Client: The site on this bacterial DUF3830 domain-containing protein is mostly loops, with greasy side chains set among polar groups and charges. How does a binder cover the first kind while giving the others partners?

The target sequence is: MPKLIRIELAKRGVACTAELLEKEAPRTSAAVWEALAGGPQGGDAQHAKYARNEVYTIVPRFGPRIGQENPTVTPIPGDVCYFDFHGGMLDAAFKDDQGIDADQGGIDLAIFYGRNNLLLNGDVGWVPGNVFATIVDGLDAIATACHDVWRSGSVGERLVYSRVE

The starting minibinder, 69 residues long, is: MRYSREEKKRIFKDFLRRNGIPLRYRERKAGRSYVFDNQELAALEEFRKSIGMSPEEFGDLLFEIAEEQ

Predicted complex (target, then binder):
Amino acid sequence: MPKLIRIELAKRGVACTAELLEKEAPRTSAAVWEALAGGPQGGDAQHAKYARNEVYTIVPRFGPRIGQENPTVTPIPGDVCYFDFHGGMLDAAFKDDQGIDADQGGIDLAIFYGRNNLLLNGDVGWVPGNVFATIVDGLDAIATACHDVWRSGSVGERLVYSRVE
Amino acid sequence: MRYSREEKKRIFKDFLRRNGIPLRYRERKAGRSYVFDNQELAALEEFRKSIGMSPEEFGDLLFEIAEEQ
């Protein structure tokens, strides 16, 4: 009955399974689920800077605009977050050119694999994330791979979300 | 002019106390999820800027202080 998604670091070949939080984040989980109906969604994997244990990708906008839903500024291991960055909110640090125009914005889909994350951007302030899924299987493996993205780099690495079932 | 890390931590703790910011949290399986209202978030950001902390240093100290509770 629960809806499951697969989250994969494709180059490294490491994946985990997350359960959609349909009760806590009904609008966000539905939008993500629908976006995955036609197949996987993903992009270049990037690791957040020093203050966060986060690997993310930014994809073209999908679904309706969703405000804050089940928000956090202190995500914990296993949290999967959605950020809707409107046009003009992306900067050069989000130079994923896989169809993402900074003026059009994009959707940031992120996994948090370690403790002590603070969603505070020095330029724009607090950036709450919608927690729409939680990793229920494979967290240790994906966390090791995500940490390796930080240590060894993300060149050629892709973060890919897909439906399970 | 510059505060040591220890001095920043002490000043941060004093700020939290004076402004009534108790670092509320929900205990979850994988850790603590801290809860702030918008007034608390605004005050925290203004404090961070006033003493020149980067977001990274601010987060490190905040979690350190929270863990001491």

Consultant: All the structures and binding changes we discuss are computed predictions, not observations. At the start, binder L41, L44, P55 and F58 cover the hydrophobic patch formed by target L118, L120 and W126. Binder Y34 makes a backbone hydrogen bond to target T74, while binder R28 and E67 form salt bridges with target D79 and R115, respectively. Each trial makes swaps in the working design, the best binder so far, and is compared with it.

Client: Suppose someone swaps in Y34F/P55F. Is that an upgrade for binding?

Consultant: No, a large predicted downgrade. Binder Y34, which lies against target T74, loses its hydroxyl, and a bulky ring replaces the compact proline beside target L120 and G122. The variant has no reliable bound arrangement, so the cause is unclear.

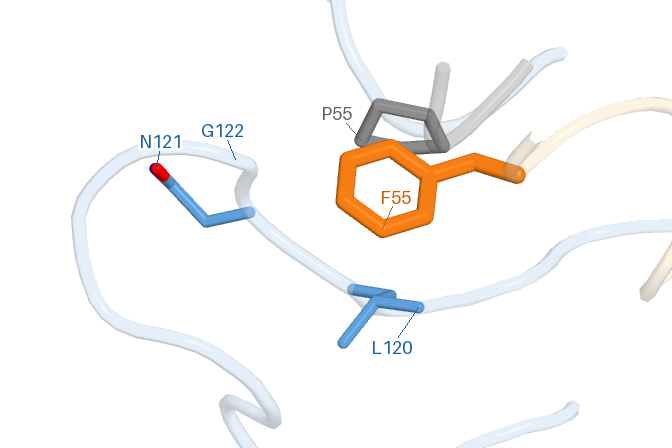
P55F beside target L120, N121 and G122, with the old side chain gray, the new one orange and target residues blue. Throughout, dashed lines are the polar contacts of just the one model drawn; only those that persist from model to model count as bonds in the text.

Client: How does I51V/F63Y bind compared with the working design?

Consultant: It is predicted to bind more tightly, and becomes the working design. Binder position 63 keeps its packing on target T74, N116 and N117, gives up L118, and gains a hydrogen bond to the N117 backbone. A tyrosine hydroxyl plausibly suits this polar loop. Binder position 51 has no steady contact either way, but neither swap can be credited alone.

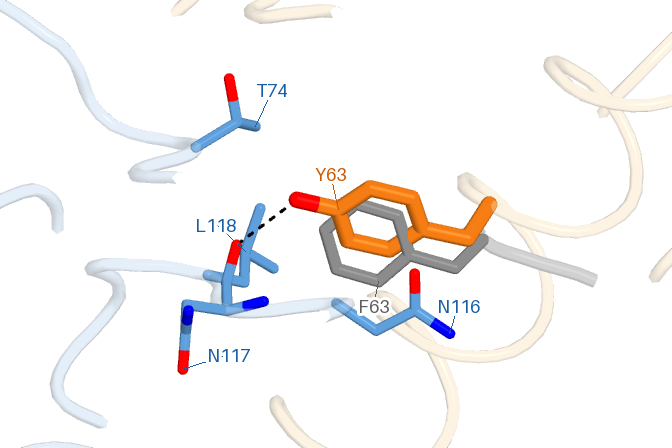
F63Y among target T74, N116, N117 and L118.

Client: Does Y34T/F58D make a better or a worse binder?

Consultant: A far worse one, by prediction. Binder F58 rests on target L118, L120 and W126, where burying an aspartate's charge is probably costly. Y34T also removes a ring beside target T74, and the new contacts cannot be placed with confidence.

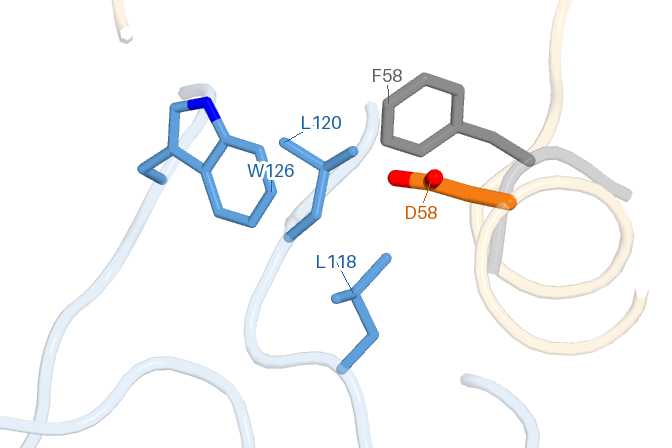
F58D near target L118, L120 and W126, with the variant laid onto the earlier design's pose.

Client: Is L62V/E67K worth pursuing for binding?

Consultant: No, it is expected to bind far worse. Binder L62 grazes target L118 and binder E67 grazes target R115, while neither replacement holds a contact. Lysine may repel that arginine, and valine may weaken the binder's helix, but such light contacts hardly explain the size of the loss.

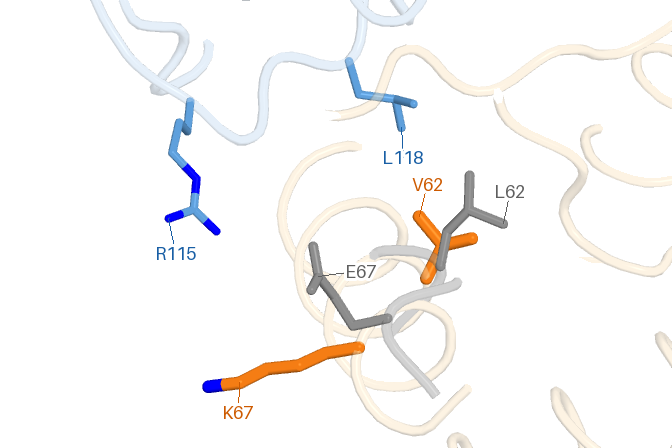
L62V/E67K with target R115 and L118.

Client: Does R48M/Y63F bind more tightly than the working design?

Consultant: No, far less tightly in the prediction. Binder M48 settles against target L120, which the arginine only brushes. Binder F63 regains target L118 but loses the hydrogen bond to N117. Extra hydrophobic contact evidently does not guarantee a gain, though either swap could be responsible.

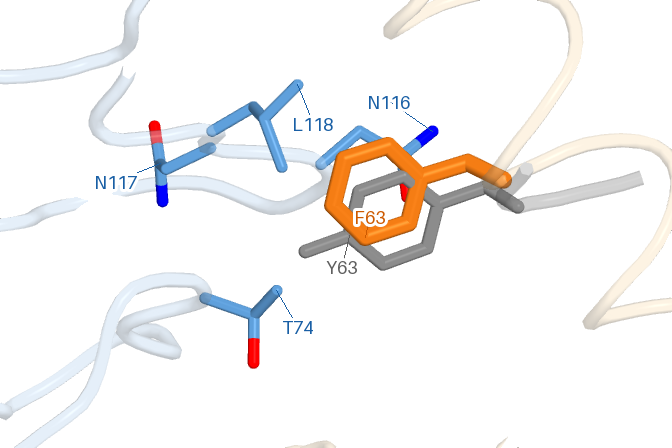
Y63F beside target T74, N116, N117 and L118.

Client: Would Y34F/Y63F be an upgrade?

Consultant: No, a steep computed downgrade. Both binder tyrosines lie against target T74, and both lose their hydroxyls, leaving no trustworthy docked structure. Binder Y34's hydrogen bond is a backbone one, which phenylalanine could in principle keep, so the old contacts give only a partial explanation.

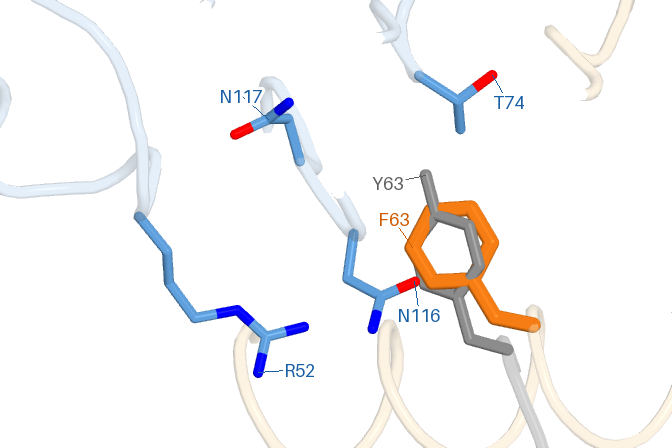
Y63F with target R52, T74, N116 and N117.

Client: Describe how F36M/Y63I compares with the working design.

Consultant: It is modelled as binding much more weakly. The swaps remove the binder ring resting on target V73 and the one spanning target T74, N116 and N117. Flexible methionine and branched isoleucine may be poor substitutes for flat rings, though where they would sit is uncertain.

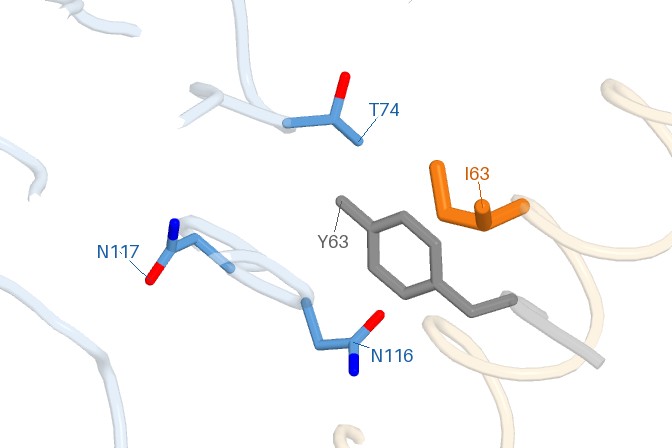
Y63I near target T74, N116 and N117.

Client: Can you assess whether F36W/R48V gives a better or a worse binder?

Consultant: A much worse binder, as predicted, with no dependable placement on the target. Tryptophan may be too large for binder F36's spot on target V73. Alternatively, valine, a poor helix former, may disturb the helix from which binder R48 reaches toward target L120.

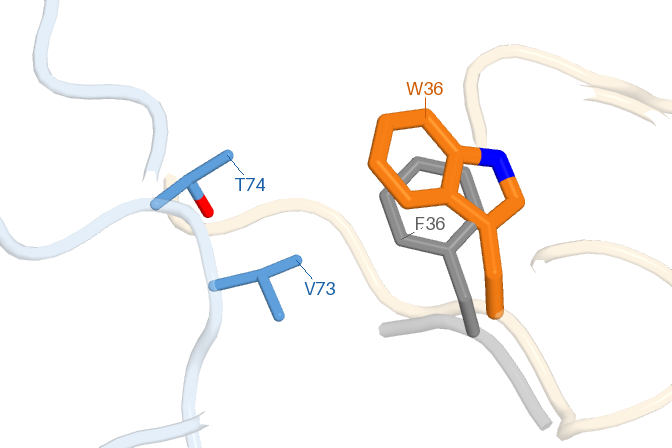
F36W beside target V73 and T74.

Client: Is E56F/Y63R worth pursuing?

Consultant: No, its predicted binding is far worse. Binder E56, against target A51, becomes a bulky hydrophobe, and the ring that hydrogen bonds to target N117 becomes a flexible, charged chain. Either could spoil the fit, but the complex is too uncertain to show how.

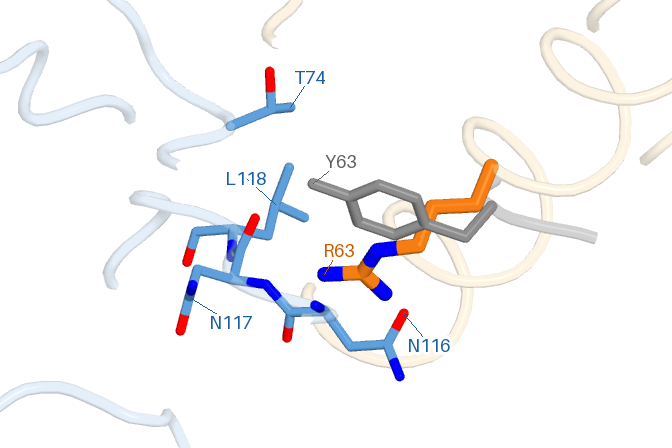
Y63R among target T74, N116, N117 and L118.

Client: Does L44Y/G59N bind more tightly?

Consultant: No, it is computed to bind far less tightly. Binder N59 gains a hydrogen bond to the target N116 backbone and packs against L118, which the glycine hardly reaches. However, binder Y44 only skims target W126, where leucine fits closely, and binder Y63 loses target T74. The added bulk may disrupt existing packing.

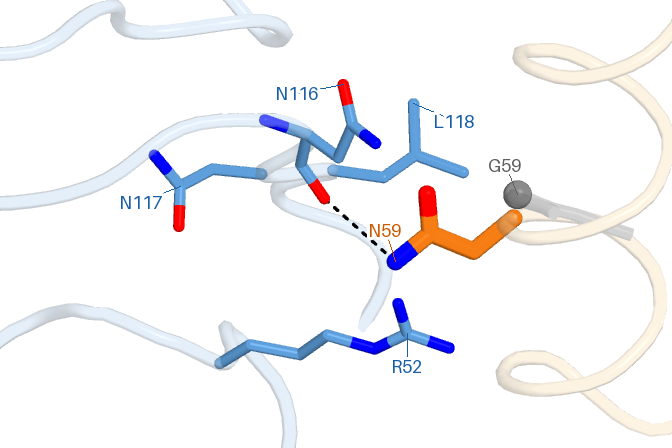
G59N with target R52, N116, N117 and L118.

Client: Suppose A30H/S33R goes in. Is that an upgrade?

Consultant: Yes, a predicted upgrade, and both swaps join the working design. Binder H30 keeps alanine's contact with target P77 and adds L139. Where binder S33 makes only glancing contacts, R33 lies along target T72, I76 and V131 and forms a salt bridge with D79. Binder R28 loses its own bridge to that aspartate. Since the bridge simply changes hands, the gain may come from the broader packing of either new side chain.

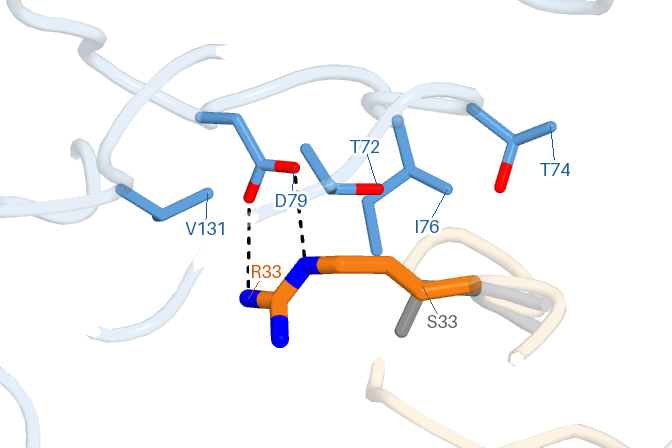
S33R among target T72, T74, I76, D79 and V131.

Client: How does L61I/Y63F bind compared with that design?

Consultant: About equally, by prediction, so it is not kept. Binder position 61 has no steady target contact with either residue. Binder F63 trades the hydrogen bond to target N117 for packing on L118, which suggests the hydroxyl is dispensable in this setting.

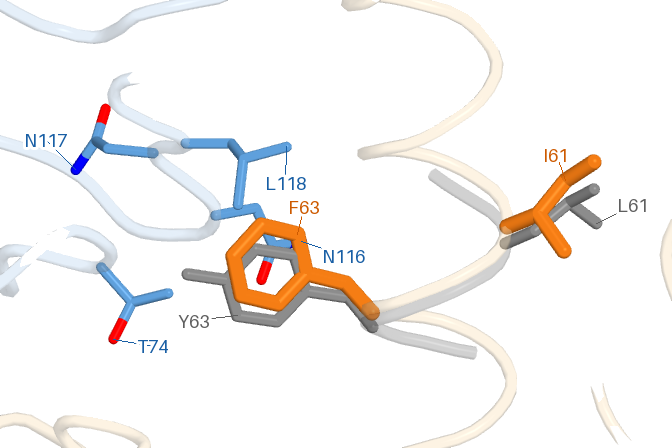
L61I/Y63F with target T74, N116, N117 and L118.

Client: Does P55I/Y63F make the binder better or worse?

Consultant: Neither; predicted binding stays comparable, and the working design stands. Binder I55 keeps proline's contact with target L120 and adds N121, while binder E45 also settles against target L120. The hydrogen bond to target N117 goes again. These changes may cancel, or each may matter little.

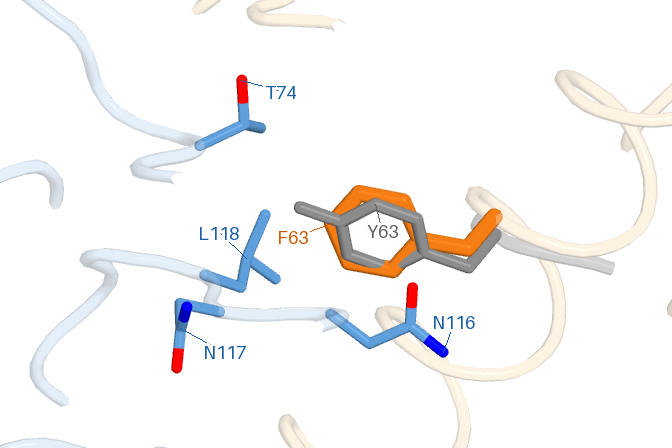
Y63F next to target T74, N116, N117 and L118.

Client: Is L41P/P55T worth pursuing for binding?

Consultant: No, it is expected to bind far worse. Binder T55 retains the contact with target L120. Binder P41 still touches target W126 but loses leucine's backbone hydrogen bond to it, plausibly because proline has no amide hydrogen. The whole binder shifts: its F36 gains target T74, its Y34 stops packing there, and its R33 leaves target T72.

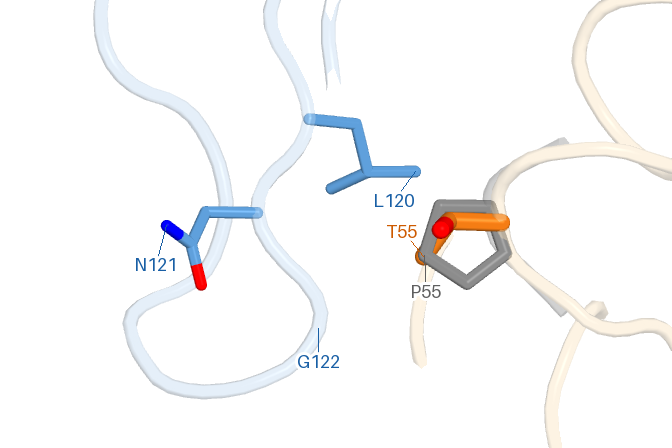
P55T beside target L120, N121 and G122.

Client: Does L41M/P55D bind more tightly than the working design?

Consultant: No, less tightly in the model. Binder M41 preserves both packing and the backbone bond with target W126. Binder D55 keeps target L120 and adds packing and a hydrogen bond to the G122 backbone. The contacts do not explain the loss, though stripping water from a charge beside a leucine could contribute.

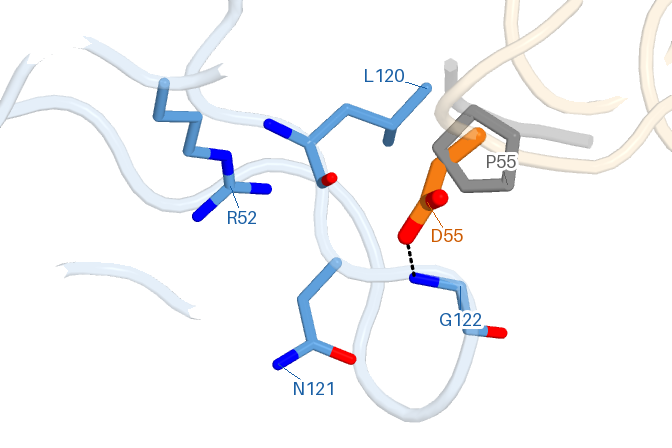
P55D with target R52, L120, N121 and G122.

Client: Would swapping in F36Y/E56M be an upgrade?

Consultant: No, a large downgrade in predicted binding. Binder M56 sits more closely on target A51 than glutamate does, but binder Y36 nearly loses phenylalanine's contact with target V73, and binder R33 comes off target I76. The added hydroxyl may fit poorly at that nonpolar spot.

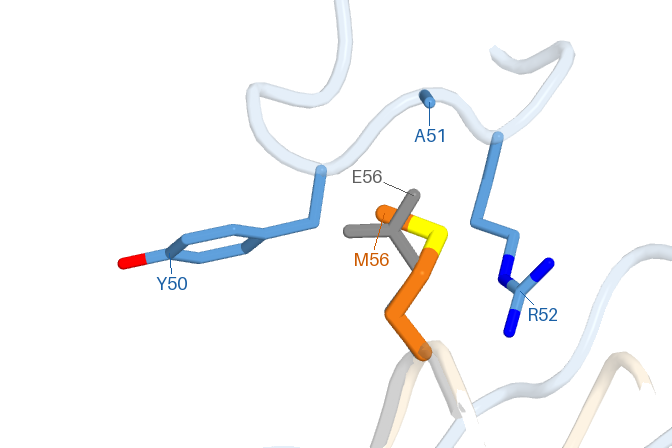
E56M near target Y50, A51 and R52.

Client: Describe how E45D/L62F binds compared with the working design.

Consultant: Its computed binding is about the same, so it is not adopted. Either acid at binder position 45 merely brushes target L120, G125 and W126. Binder F62 exchanges leucine's faint touch on target L118 for packing on T74, with no evident net benefit.

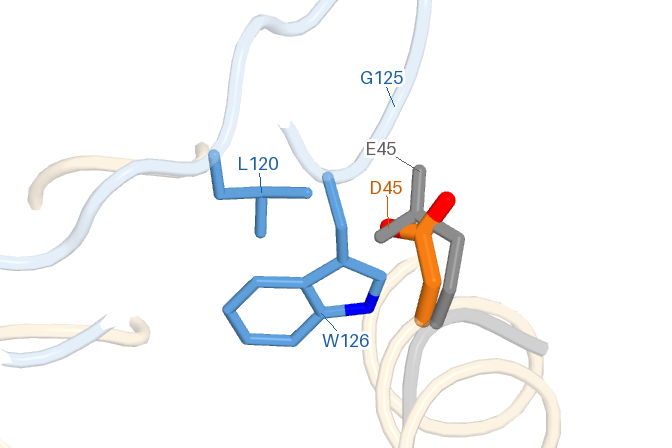
E45D beside target L120, G125 and W126.

Client: Which design comes out best overall?

Consultant: The one carrying A30H/S33R/I51V/F63Y, which has a confidently modelled interface and is predicted to bind better than the start.

Its sequence is: MRYSREEKKRIFKDFLRRNGIPLRYRERKHGRRYVFDNQELAALEEFRKSVGMSPEEFGDLLYEIAEEQ

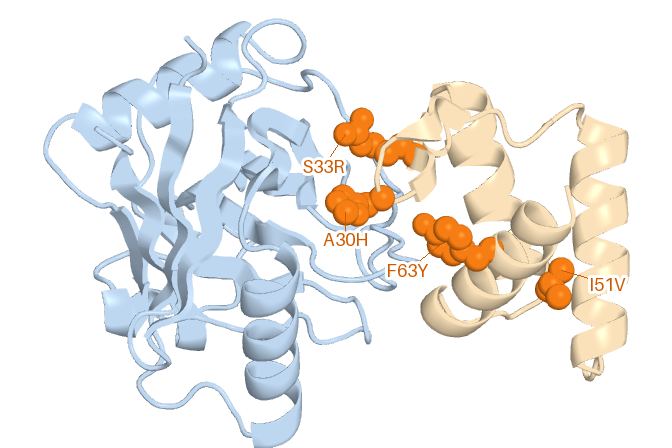
The whole final complex, with the target pale blue, the binder pale orange and the A30H/S33R/I51V/F63Y side chains as orange spheres.

Client: So what does this target want from a binder?

Consultant: The predictions favor hydrophobic cover for target L118, L120 and W126, supplied by binder L41, L44, F58 and a modest nonpolar residue at 55, proline or isoleucine. They also favor keeping binder F36 on target V73, along with the backbone hydrogen bonds from binder Y34 to target T74 and from binder L41 to target W126.

Around these, the favored binder has histidine at 30 against target P77 and L139, arginine at 33 pairing with target D79, and glutamate at 67 near target R115. Binder position 63 suits an aromatic ring: tyrosine adds a hydrogen bond, although phenylalanine is comparable in some combinations.

The predictions argue against aspartate at binder 55 or 58, proline at 41, lysine at 67, bulky rings at 44 or 55, and replacing binder Y34, F36 or R48. Because the swaps come in pairs, each of these preferences is an inference. A new contact is most promising when it leaves the existing packing intact.